Q: An arginine on a helix of the target, the molybdopterin synthase sulfur carrier subunit from Actinomycetota, lies against CDR2 of a nanobody. What surrounds it?

The target sequence is: MGRVPVQANGISVTVRYFAAARAAAGAESETVVVVRPGTTVGELVERLAVRGSRLAEVLSRCSYLCDGIAVRDETQSLRSGDTIDVLPPFSGG

The starting nanobody, numbered sequentially rather than by an antibody scheme, is: DVQLVESGGGLVQPGGSLRLSCAASGFLSPDSYLGWFRQAPGKEREFIGSITNSGDMMFYAVSEKGRFTISRDNSKNTLYLQMNSLRPEDTAVYYCAAKEKRSGRKLDYWGQGTLVTVSS

A: That is target Arg47, which meets binder Thr52, Asp56 and Met57. Nearby, binder Asp56, Met58 and Tyr60 form backbone hydrogen bonds with target Val35, Val33 and Thr31. All structures and binding effects here are computed, not measured.

Q: With that design as the parent sequence, what do Asp56Gln and Phe59Val do together?

A: Binder Asp56 forms salt bridges with target Arg36 and Arg47, while Phe59 rests against target Val32 and Leu48. The pair is expected to reduce affinity sharply. No reliable pose emerges. Losing either the charge or the ring could be responsible.

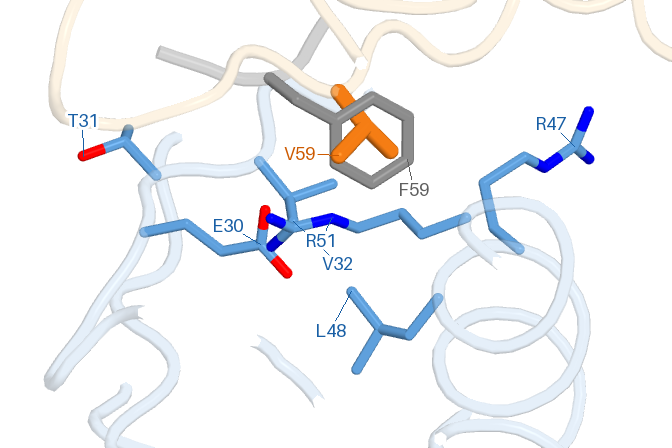
Phe59Val is shown near target Val32, Leu48 and Arg51, with the old side chain gray, the new one orange and target residues blue. Throughout, dashed lines are the polar contacts of just the one model drawn; the text follows the consensus of the predictions, so the two can differ.

Q: What about Gly55Met with Asp56Ile?

A: Binder Gly55 grazes target Val35, and Asp56 pairs with the same arginines. Affinity is expected to be greatly reduced. The binding geometry is uncertain. Both mutants so far remove the negative charge, which suggests it matters, though neither isolates it.

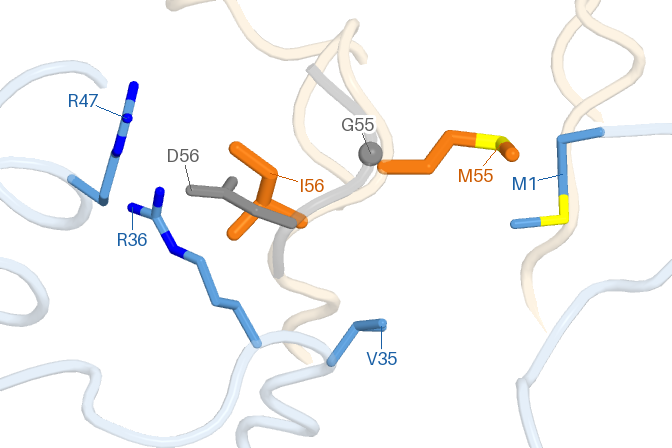
Asp56Ile and Gly55Met appear with target Val35, Arg36 and Arg47.

Q: And Phe59Tyr alone?

A: This adds a hydroxyl to the ring lying on target Val32 and Leu48. It is expected to reduce affinity. The mutant cannot be placed with confidence, but a polar group plausibly suits this greasy patch poorly.

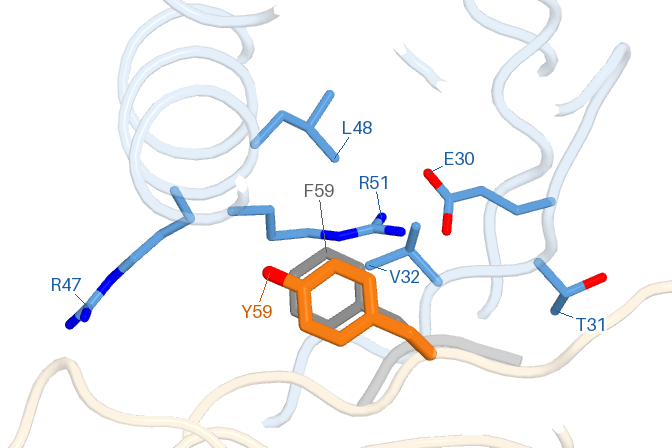
Phe59Tyr is drawn among target Val32, Leu48 and Arg51.

Q: How does Met57Lys fare?

A: Binder Met57 sits against target Val32, Leu44 and Arg47. Lysine is expected to reduce affinity considerably. There is no dependable pose, though a positive charge would probably be unwelcome between hydrophobic residues and an arginine.

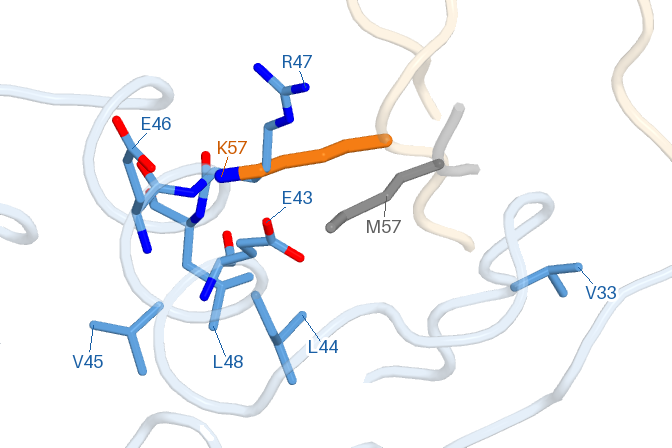
Met57Lys is laid onto the earlier design's pose, near target Leu44 and Arg47.

Q: What happens with Lys106Tyr, in CDR3?

A: Binder Lys106 has no lasting contact with the target. The mutation is expected to enhance affinity, and it joins the parent sequence. Tyrosine lies against target Val50, Gly52 and Ser53, where the small side chains probably let a flat ring approach closely.

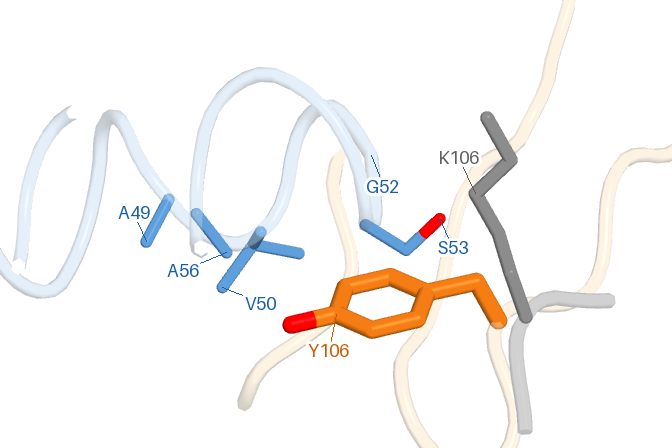
Lys106Tyr is shown by target Val50, Gly52 and Ser53, with the old binder laid onto the new pose.

Q: And Ser54Met, in CDR2?

A: Binder Ser54 only brushes target Arg47. Affinity is expected to stay about the same, so the parent sequence keeps serine. Methionine finds no consistent partner, which may be why its bulk adds nothing.

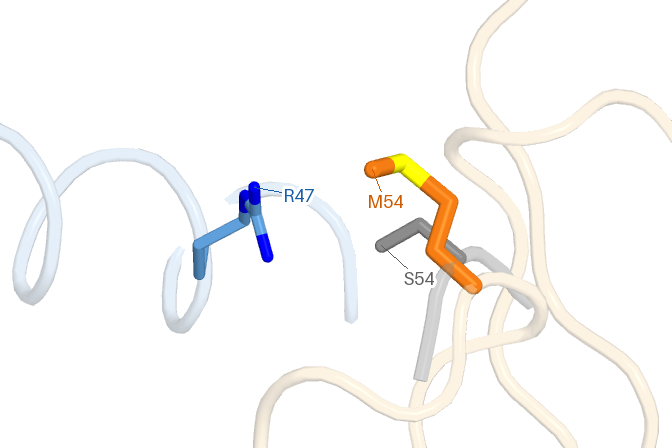
Ser54Met appears with target Arg47.

Q: What does Glu100Met do?

A: Glu100, in CDR3, has marginal contact with target Val50. Methionine is expected to enhance affinity and is carried forward. It has no stable contact with the target, so the contacts do not explain the gain.

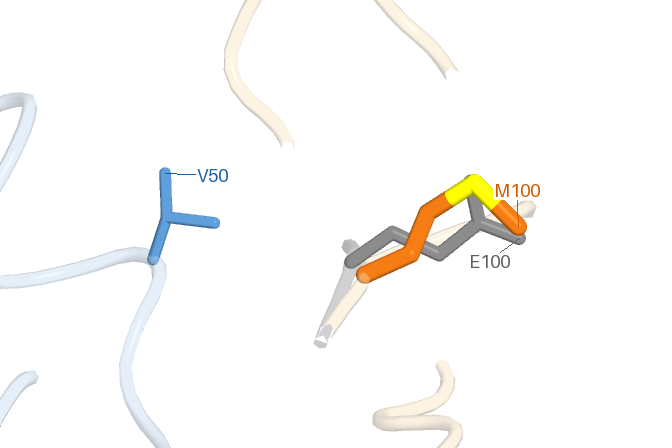
Glu100Met is drawn with target Val50.

Q: How about Met58Trp with Lys101Met?

A: Binder Met58 meets target Val33 through both backbone and side chain, while Lys101 now just skims target Val50. Together the mutations are expected to reduce affinity. Trp58 keeps the backbone bond and leans on target Val6 instead, Met101 still skims Val50, and binder Phe47 gains contact with target Arg51. Tryptophan may be too bulky, but its effect cannot be separated from that of Met101.

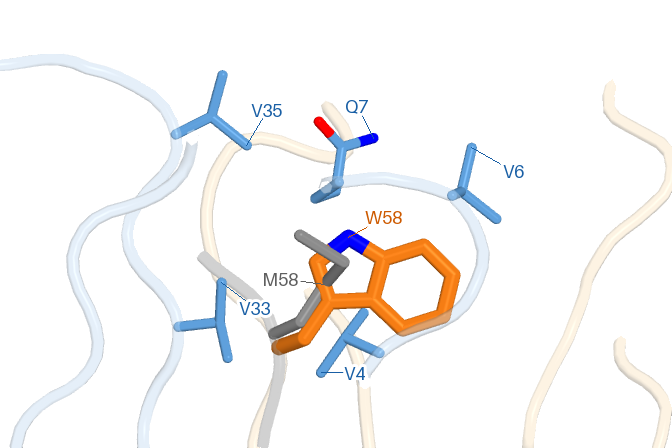
Met58Trp is shown near target Val6, Val33 and Val35.

Q: What follows from Tyr106Asn?

A: Binder Tyr106 covers target Val50, Gly52 and Ser53. Reduced affinity is expected with asparagine. It still reaches Gly52 and Ser53 but loses Val50, suggesting that covering this valine is part of tyrosine's contribution.

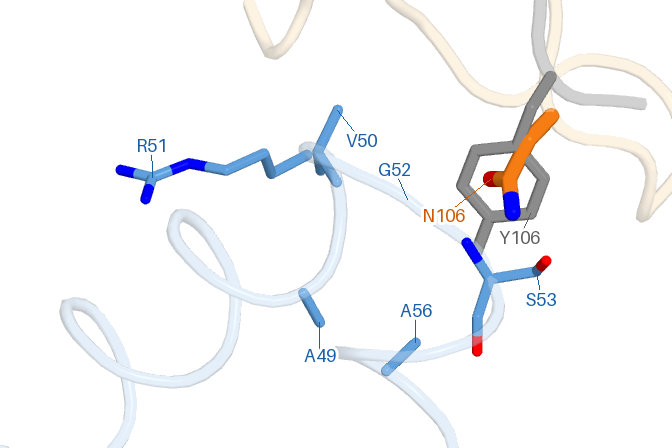
Tyr106Asn appears beside target Val50, Gly52 and Ser53.

Q: And Tyr33Phe combined with Gly55Ser?

A: In the current parent sequence, Tyr33 of CDR1 touches target Arg47 and Val50 and hydrogen bonds to the Arg47 backbone. Binder Gly55 grazes target Val35. This mutant is expected to enhance affinity, and both mutations are kept.

Phe33 rests on target Arg51, binder Asp31 gains contact with Arg47, and Ser55 still only grazes Val35. Shedding the hydroxyl may let CDR1 settle differently, although neither mutation can take the credit alone.

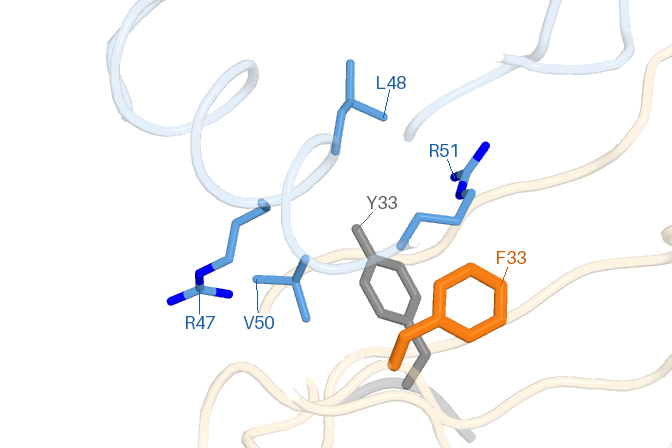
Tyr33Phe is drawn with target Arg47, Val50 and Arg51.

Q: What about Met58Ile?

A: Binder Met58 lies against target Val33 and bonds to its backbone. Isoleucine is expected to enhance affinity, so it enters the parent sequence. The backbone bond persists, while binder Thr52 picks up target Arg47 and Phe59 reaches target Leu44. Beta-branched residues favor an extended backbone, so isoleucine may steady this strand and position its neighbors.

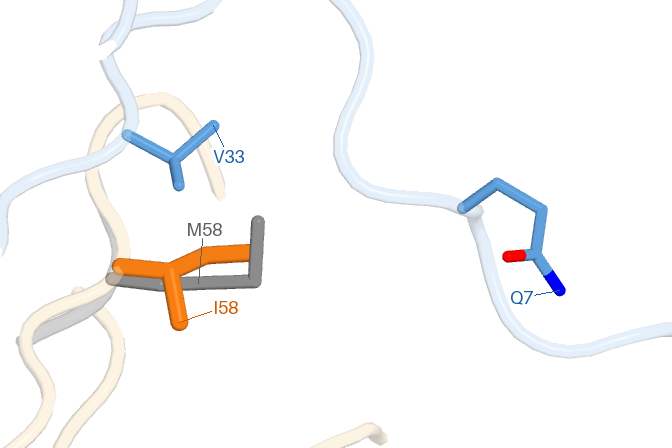
Met58Ile appears with target Gln7 and Val33.

Q: How do Asp31Thr and Phe59Tyr behave together?

A: Binder Asp31 touches target Arg47, and Phe59 nestles among target Val32, Leu44 and Leu48. A large reduction in affinity is expected. Thr31 keeps Arg47, but Tyr59 loses Leu44. Elsewhere in the binder, Thr52 leaves Arg47 and Met57 gains Val32. Given its earlier result, Phe59Tyr probably contributes, though the threonine's share is unknown.

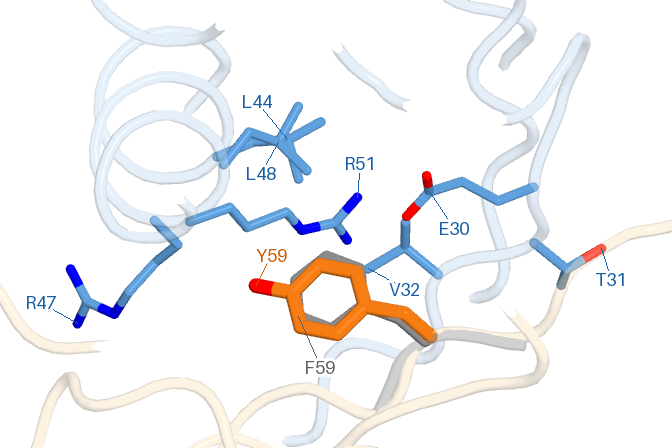
Phe59Tyr is shown among target Val32, Leu44 and Leu48.

Q: And Ser32Gly with Tyr106Phe?

A: Binder Ser32 lightly touches target Val50, and Tyr106 now spans target Val50, Gly52, Ser53 and Ala56. The combination is expected to reduce affinity. Both new residues keep those contacts, while binder Asp31 loses target Arg47 and Met57 gains target Val32. Glycine may loosen CDR1, or the missing hydroxyl may matter.

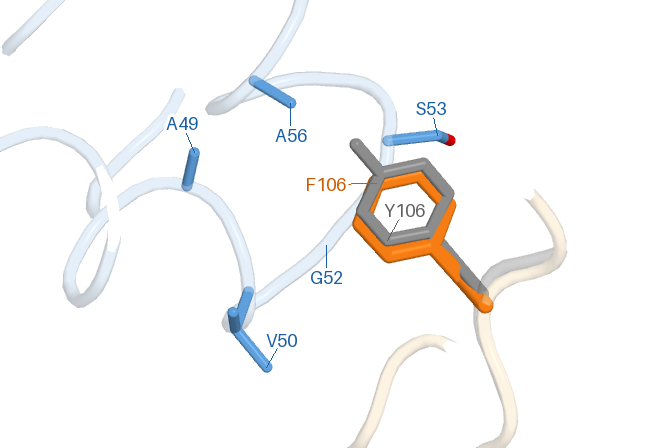
Tyr106Phe appears beside target Val50, Gly52, Ser53 and Ala56.

Q: What does Tyr106Trp do?

A: It replaces the tyrosine on that same patch with a larger aromatic, and is expected to reduce affinity strongly. Tryptophan retains only target Val50. Binder Tyr60 gains target Val33 and Lys99 gains Val50, but Asp31 and Thr52 lose target Arg47, and Phe59 loses target Leu44. The bigger ring seems to fit poorly and shift the wider interface.

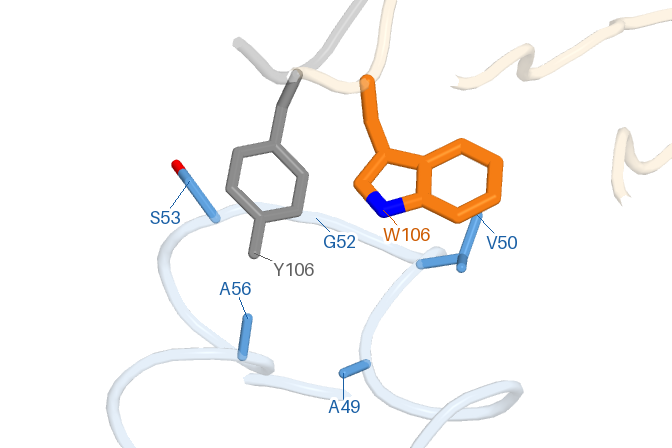
Tyr106Trp is drawn with target Val50, Gly52, Ser53 and Ala56.

Q: How about Lys99His?

A: Lys99, in CDR3, lies along target Arg51 and hydrogen bonds to its backbone. With histidine, affinity is expected to be much reduced. Both interactions survive, so the local contacts do not explain the result. Farther off, binder Asp31 and Thr52 lose target Arg47, Phe59 loses target Leu44, and Met57 gains target Val34. Perhaps the shorter, stiffer side chain holds Arg51 only by displacing the binder.

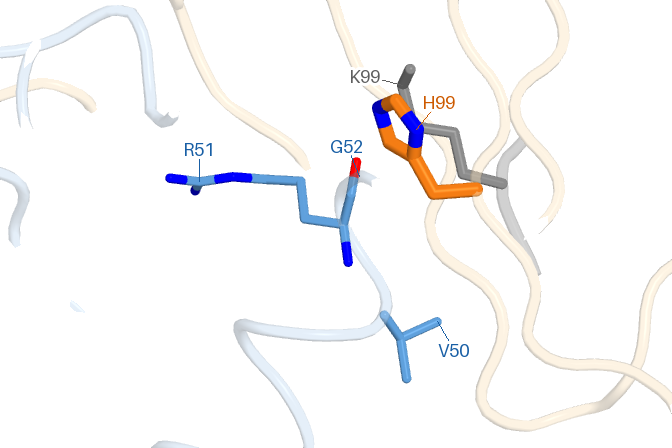
Lys99His appears with target Val50, Arg51 and Gly52.

Q: And Phe33Asp?

A: Binder Phe33 rests against target Arg51. Aspartate is expected to reduce affinity. It forms a salt bridge with target Arg47 and touches Val50, and the backbones of binder Asp31 and Ser32 bond to Arg47 too. However, binder Asp56 loses its bridge to that arginine, Asp31 loses its packing there, and Tyr106 loses target Gly52. The new acid may simply compete for an arginine that already has a partner.

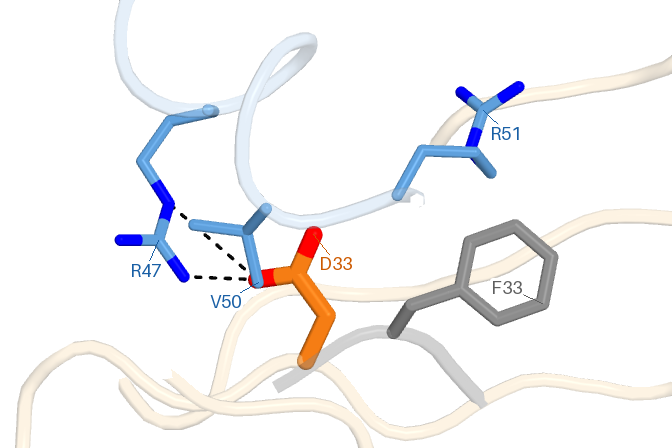
Phe33Asp is shown near target Arg47, Val50 and Arg51.

Q: Which design comes out best overall?

A: The one carrying Tyr33Phe, Gly55Ser, Met58Ile, Glu100Met and Lys106Tyr. Together these are expected to enhance affinity greatly over the start, and the interface is modelled with confidence.

Its sequence is: DVQLVESGGGLVQPGGSLRLSCAASGFLSPDSFLGWFRQAPGKEREFIGSITNSSDMIFYAVSEKGRFTISRDNSKNTLYLQMNSLRPEDTAVYYCAAKMKRSGRYLDYWGQGTLVTVSS

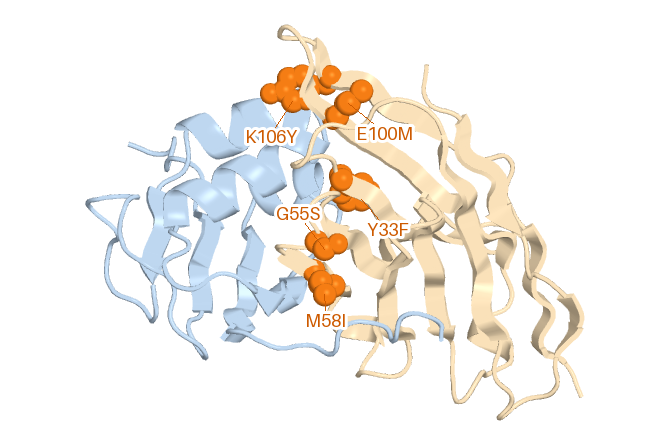
The whole final complex has the target in pale blue, the binder in pale orange, and side chains that differ from the start as orange spheres.

Q: What does this target want from a binder?

A: The predictions favor a binder strand whose positions 56, 58 and 60 bond to the backbone of target Val35, Val33 and Thr31. Along it, they favor aspartate at 56 for target Arg47, uncharged methionine at 57, beta-branched isoleucine at 58, and phenylalanine at 59 for target Val32, Leu44 and Leu48. Beyond the strand, they favor binder Phe33 and Lys99 against target Arg51, and Tyr106 across target Val50, Gly52, Ser53 and Ala56. Methionine is preferred to glutamate at binder position 100, for reasons that remain unclear.

On the binder, the predictions argue against a positive charge at 57, a hydroxyl at 59, an acid at 33, histidine at 99, and either a small amide or an oversized ring at 106. Removing the acid at 56 also looks unfavorable, though that evidence comes only from double mutants.